User: A histidine on a strand, with a methionine beside it, marks a site on the cupin type-2 domain-containing protein of Haloferax sulfurifontis.

The target is: MVEHAALADLPPVMHASVFETDRPKTVRLRLEAGDEVPAHSHPGFDIVFHVVDGRMELTLDGETHEVAAGELMRFGGDRDISPRAPVDCSAVLVFAPTADD

The starting nanobody is: QVQLVESGGGLVQAGGSLRLSCTASGRTFGISVMAWFRQAPGKERDRVSAINYTGRSIWYHDSVKGRFTISRDNAKNTVYLQMNSLKPEDTAVYYCAATSWPDVHDKDAYDYWGQGTQVTVSS

How do they meet?

Advisor: Every structure and binding verdict here comes from computation, not experiment. With each chain numbered sequentially, that histidine is the target's His15. It hydrogen-bonds with the binder's Ser32 and Ser100 and touches its Trp101 and Pro102. The binder's Tyr53 covers target Pro11 to Val13, Phe29 pairs backbones with target Met14, and Arg27 forms salt bridges with target Glu32 and Asp35.

User: What do F29Y and G55E do together?

Advisor: They are predicted to improve binding greatly, and this variant becomes the incumbent, the design to beat. In CDR1, Phe29 lies against target Pro12, Val13, Met14 and Arg30. Tyr29 keeps the Met14 backbone bond and the Arg30 contact but trades Pro12 and Val13 for Leu31, Glu32 and Asp35, hydrogen-bonding to Asp35 and the Glu32 backbone.

Position 55 in CDR2 has no lasting contact either way. The new hydroxyl is the likelier cause, though this variant cannot separate the two substitutions.

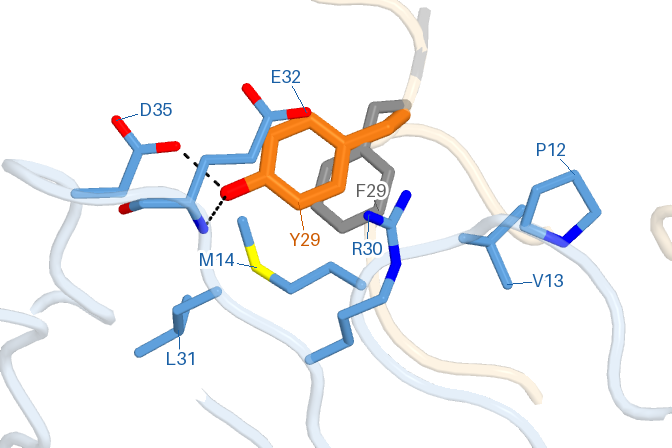
F29Y is shown with the old side chain gray, the new one orange and target residues, including Met14, Glu32 and Asp35, blue. These views use one predicted model apiece and draw its polar contacts as dashes; a bond that most other predictions lack is treated as absent in the text.

User: What about K107P?

Advisor: It is predicted to be neutral, so the incumbent stays. Neither lysine nor proline at this CDR3 position engages the target, and the loop seems to tolerate the stiffer residue.

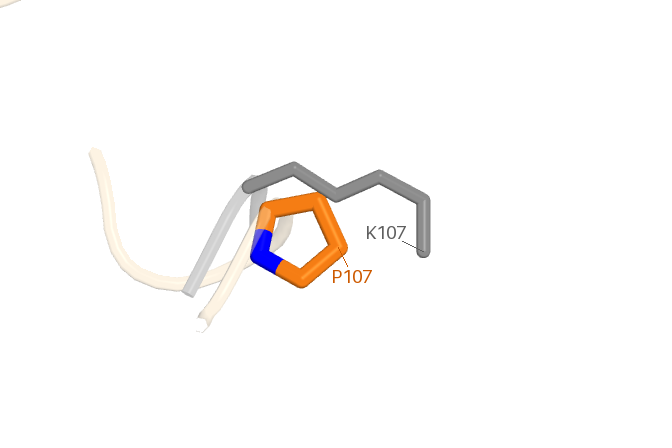
K107P is shown with no target residue near enough to draw.

User: And its neighbour, D106L?

Advisor: The modelled interaction gets weaker, and Asp106 is kept. Neither side chain holds a contact with the target, but the binder's Pro102 loses touch with target Ala16. Replacing a charge with a hydrophobic group may unsettle CDR3 indirectly.

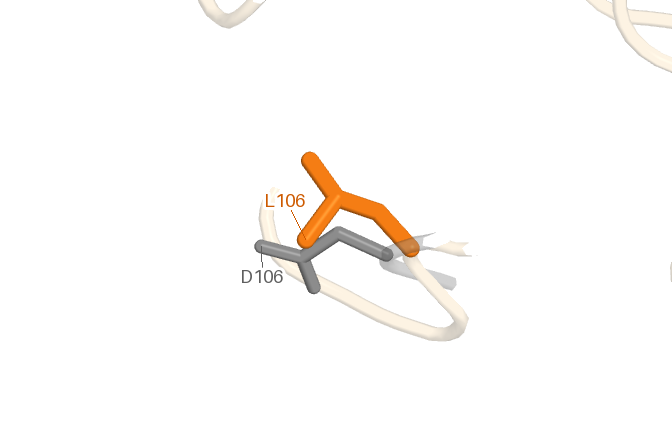
D106L appears without any target residue in range.

User: How does S57K fare in CDR2?

Advisor: It is predicted to bind about as well and is not carried forward. Ser57 has no regular partner, whereas Lys57 reaches target Glu20 to form a salt bridge. Such a pair may barely repay the cost of shedding water and ordering a flexible side chain.

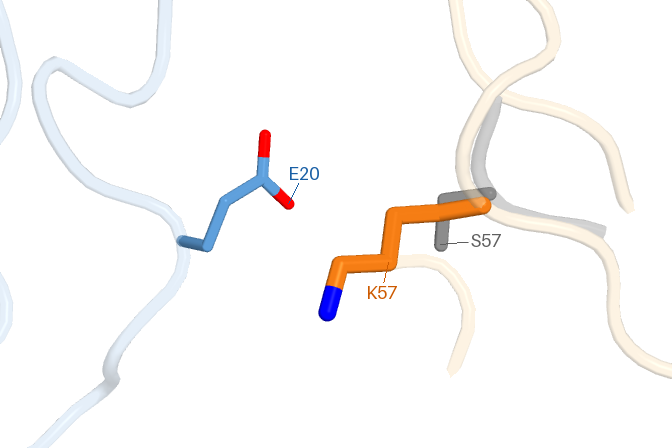
S57K is shown with target Glu20.

User: What happens with H105D?

Advisor: The model sees no real change in binding, and His105 stays. This CDR3 position makes no persistent contact as either residue, so the added charge presumably has little to act on.

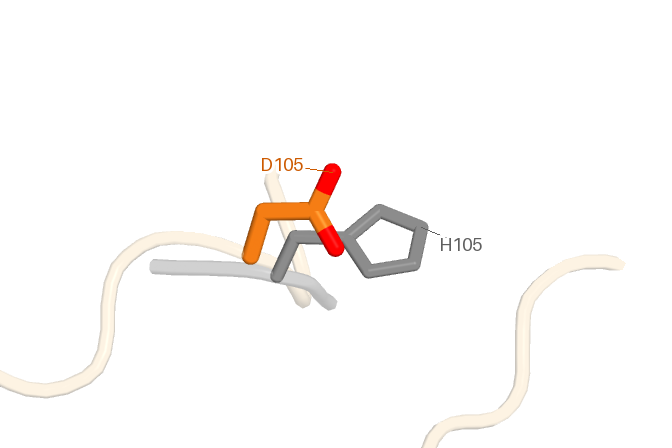
H105D is drawn with no target residue nearby.

User: What does R27K do?

Advisor: It is predicted to be beneficial and joins the incumbent. In the Tyr29 background, Arg27 of CDR1 has a salt bridge only to target Asp35. Lysine keeps that bridge and also rests against Asp35. Its smaller charged group may fit more easily beside Tyr29, which bonds to the same aspartate.

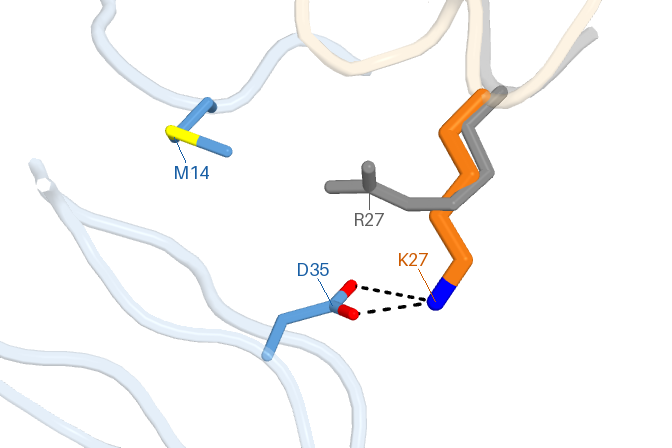
R27K is shown with target Met14 and Asp35.

User: How about Y29R with G30D?

Advisor: This variant is predicted to bind worse and is dropped. Arg29 retains the backbone bond to target Met14 and makes salt bridges with Glu32 and Asp35, but lacks tyrosine's close fit against target Met14, Arg30 and Leu31. Asp30 leans on Met14, which glycine only grazes.

Charge pairing may be a poor substitute for the ring, or Asp30 may be unwelcome near the target's acidic residues. Either could explain the loss.

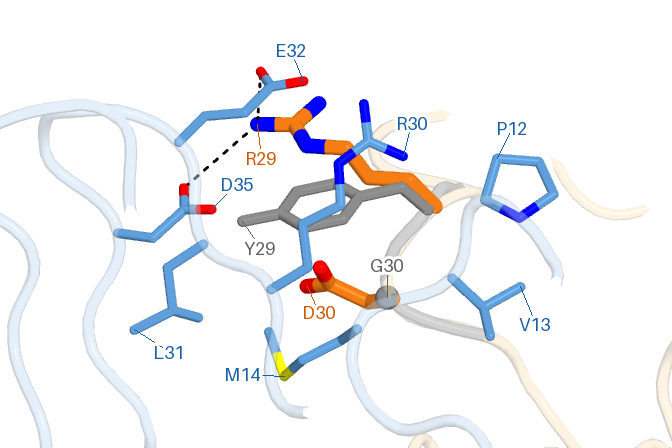
Y29R and G30D are shown with target residues including Met14, Glu32 and Asp35.

User: And Y29M with S32T?

Advisor: The pair is far less likely to bind, by the model, and is discarded. No reliable placement emerges, so the new contacts are unknown. Methionine cannot reproduce the Tyr29 hydroxyl's bonds to target Glu32 and Asp35, and threonine might crowd the spot where Ser32, also in CDR1, bonds to the target's His15 backbone.

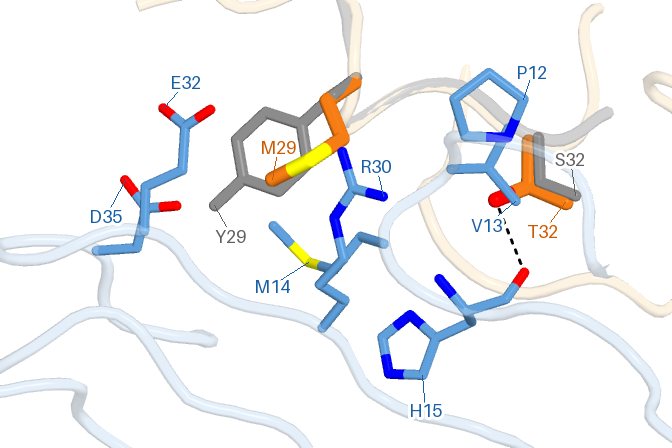
Y29M and S32T are shown with target residues including Met14, His15 and Asp35.

User: What comes of G30P plus A109T?

Advisor: They are predicted to impair binding, so neither is kept. Pro30 meets target Pro12, and the binder's Thr54 settles against target Pro11. However, Lys27 loses its bridge to target Asp35, and Tyr29 its backbone bond to Met14. Position 109 in CDR3 stays out of contact. Proline's restricted backbone plausibly distorts CDR1, although its effect is not isolated.

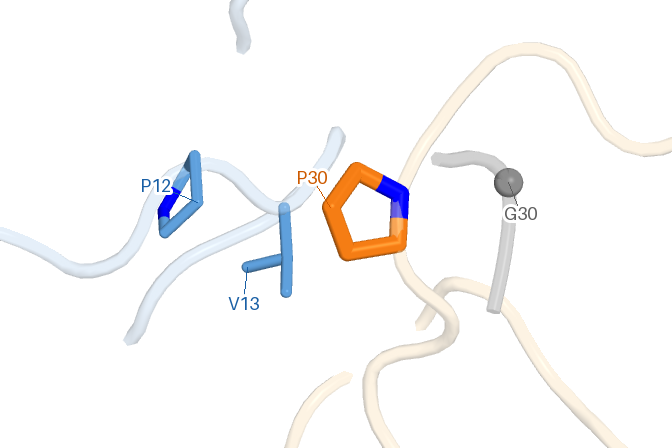
G30P is shown near target Pro12 and Val13, with the old binder laid onto the new pose.

User: What is the effect of W101S?

Advisor: The modelled interaction gets much weaker, and Trp101 stays. Its broad ring extends from CDR3 against target His15, His40 and His42, while serine holds none of them. The binder's Ser100 also loses a hydrogen bond to His15 and its contact with Met14, and Tyr29 parts from target Arg30. Pro102 gains contact with His15, apparently without compensating. The tryptophan seems both to cover the histidines and to steady the wider interface.

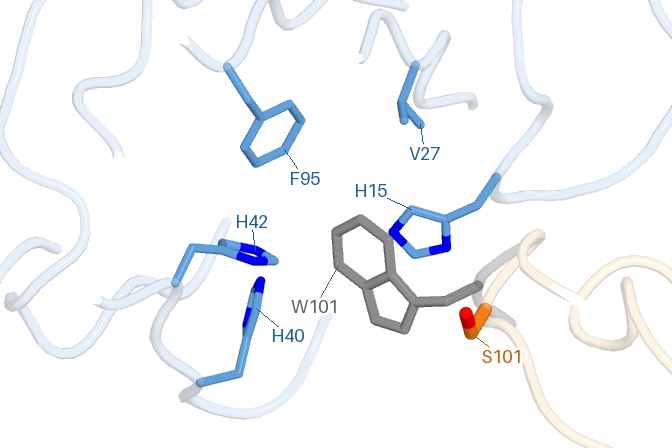
W101S is shown with target His15, Val27, His40, His42 and Phe95.

User: What about T54I and P102H?

Advisor: Together they are predicted to be strongly deleterious, leaving the incumbent in place. Thr54 in CDR2 only brushes target Pro11, while Pro102 in CDR3 sits against target Ser17. The model cannot place the variant with confidence. Losing proline's rigidity next to Trp101 could matter, but so could the bulkier isoleucine.

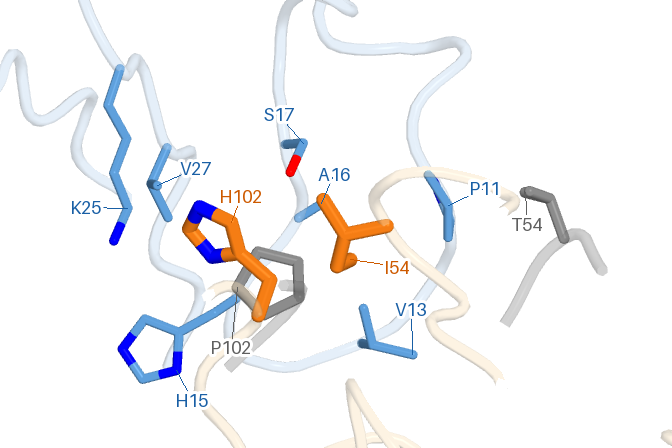
P102H and T54I are shown near target Pro11, His15 and Ser17, with the variant laid onto the earlier design's pose.

User: And T54I's neighbourhood from another angle, R56Y, combined with S32M?

Advisor: That variant is predicted to bind far worse and is set aside, again without a trustworthy pose. Methionine lacks the hydroxyl with which Ser32 can bond to the target's His15 backbone, and Arg56 in CDR2 only skims target Glu20. Both variants that replace Ser32 fare badly, which suggests a need for a small polar residue, but each carries a second substitution.

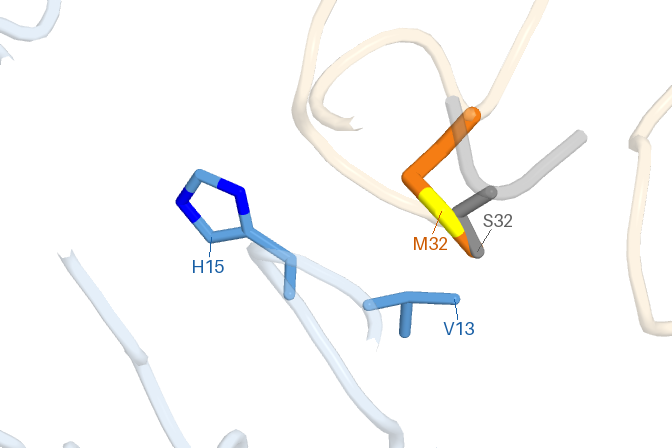
S32M is shown with target Val13 and His15.

User: How do T54K and P102A behave?

Advisor: They are predicted to impair binding severely and are not retained. The pose is too uncertain to show what replaces the contacts with target Pro11 and Ser17. Small alanine and large histidine at binder position 102 both accompany large losses, consistent with a need for proline's shape, yet Thr54 changes each time too.

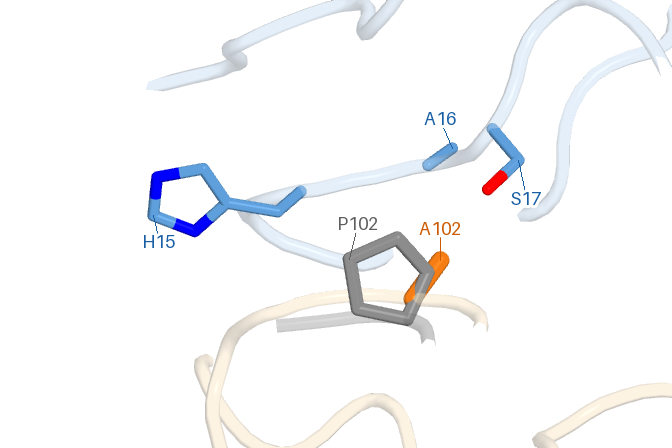
P102A is shown with target His15, Ala16 and Ser17.

User: What does G30R do?

Advisor: It makes the nanobody more likely to bind, by the model, and enters the incumbent. Where glycine hardly reaches target Met14, the binder's new Arg30 lies along it, forms a salt bridge with target Asp35 and hydrogen-bonds to the Glu36 backbone. A long side chain appears to fill unused space.

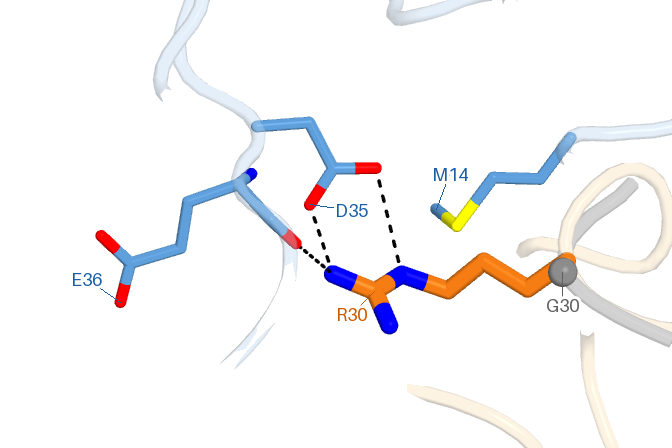
G30R is shown with target Met14, Asp35 and Glu36.

User: And S100T in CDR3?

Advisor: The modelled interaction is about as strong, so Ser100 remains. Threonine preserves the contact with target Met14 and the backbone and side-chain hydrogen bonds to His15, as one might expect from another small hydroxyl residue. Trp101 additionally touches target Phe95, and Pro102 touches His15, without evident benefit.

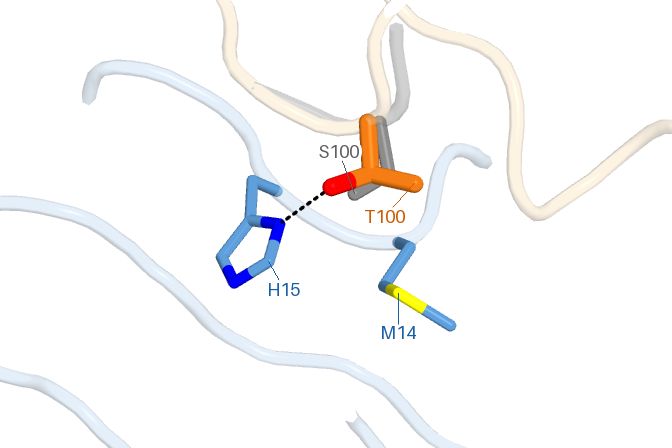
S100T is shown with target Met14 and His15.

User: What about S100Y?

Advisor: It is predicted to be highly deleterious and is rejected. Tyrosine presses against target Met14, His15 and Val37, but the hydrogen bonds to His15 disappear and the binder shifts. Although Trp101 and Pro102 gain contacts, Tyr29 no longer nestles against target Met14, Arg30 and Leu31. The ring seems too large for this position.

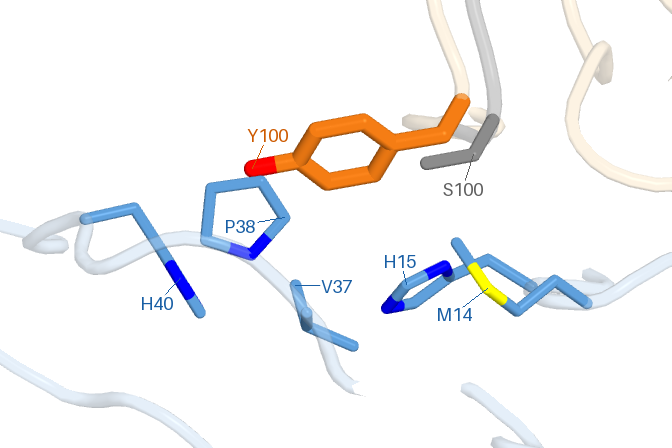
S100Y is shown with target Met14, His15, Val37, Pro38 and His40.

User: How does R30M in the binder compare?

Advisor: It is predicted to be neutral, and the incumbent keeps arginine. Methionine gives up the salt bridge to target Asp35 and the bond to Glu36, but lies against Met14 and Asp35, while Lys27 adds close contact with Asp35. The advantage over glycine may therefore owe more to covering this surface than to charge.

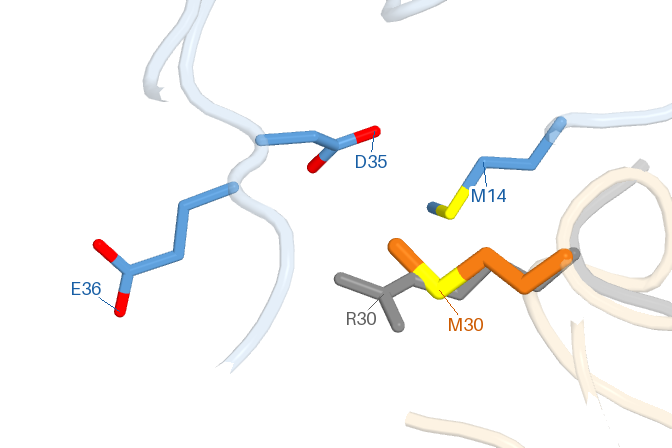
R30M is shown with target Met14, Asp35 and Glu36.

User: And Y29F with S100T?

Advisor: This variant is predicted to bind much worse and is not adopted. Phe29 keeps the backbone bond to target Met14 and still touches Met14 and Glu32. It loses the hydrogen bonds to Glu32 and Asp35, along with contact with target Arg30 and Leu31. Thr100 keeps serine's interactions, while Trp101 exchanges target His40 for Phe95. Since S100T alone is neutral, the missing tyrosine hydroxyl is the probable cause.

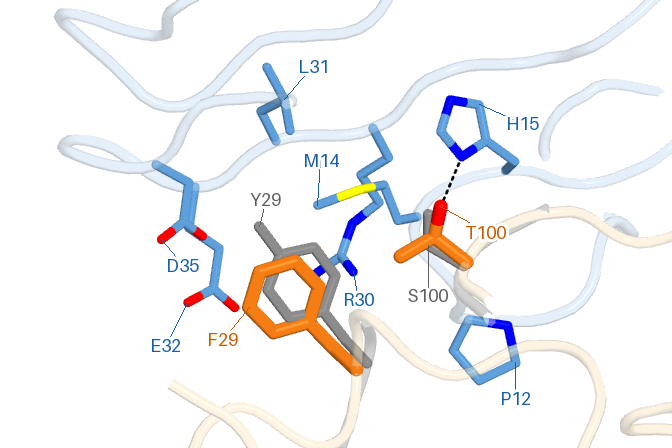
Y29F and S100T are shown with target residues including Met14, His15, Glu32 and Asp35.

User: Which design comes out best overall?

Advisor: The one carrying R27K, F29Y, G30R and G55E. It has a confidently modelled interface and is predicted to bind far better than the start.

Its sequence is: QVQLVESGGGLVQAGGSLRLSCTASGKTYRISVMAWFRQAPGKERDRVSAINYTERSIWYHDSVKGRFTISRDNAKNTVYLQMNSLKPEDTAVYYCAATSWPDVHDKDAYDYWGQGTQVTVSS

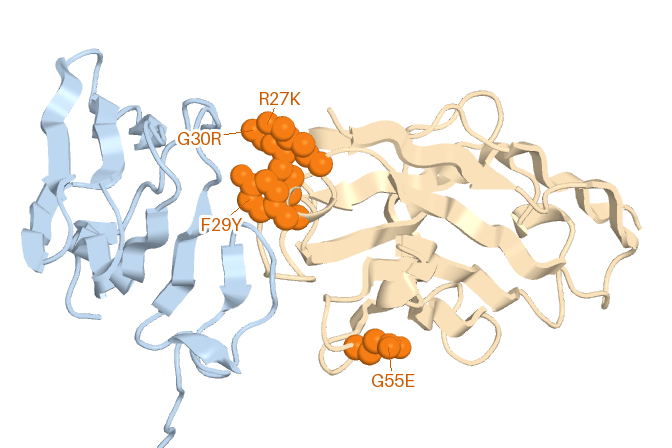
The whole final complex is shown with the target pale blue, the binder pale orange and side chains that differ from the start as orange spheres.

User: So what does this target want from a binder?

Advisor: In CDR1, the predictions favor tyrosine at 29, with its backbone paired to target Met14 and its hydroxyl available to Glu32 and Asp35. They prefer lysine to arginine at 27, and a long side chain such as arginine or methionine at 30.

In CDR3, they favor a small hydroxyl residue at 100 for target His15 and tryptophan at 101 against the target's histidines. The binder's Ser32 and Pro102 look worth keeping, though that evidence comes from paired substitutions. Tyr53 covers target Pro11 to Val13 but is untested.

The predictions argue against bulk at 100, shrinking 101, losing the hydroxyl at 29, leucine at 106 and probably proline at 30. An extra salt bridge does not guarantee a predicted gain, and close fit combined with well-placed hydrogen bonds appears to count for more.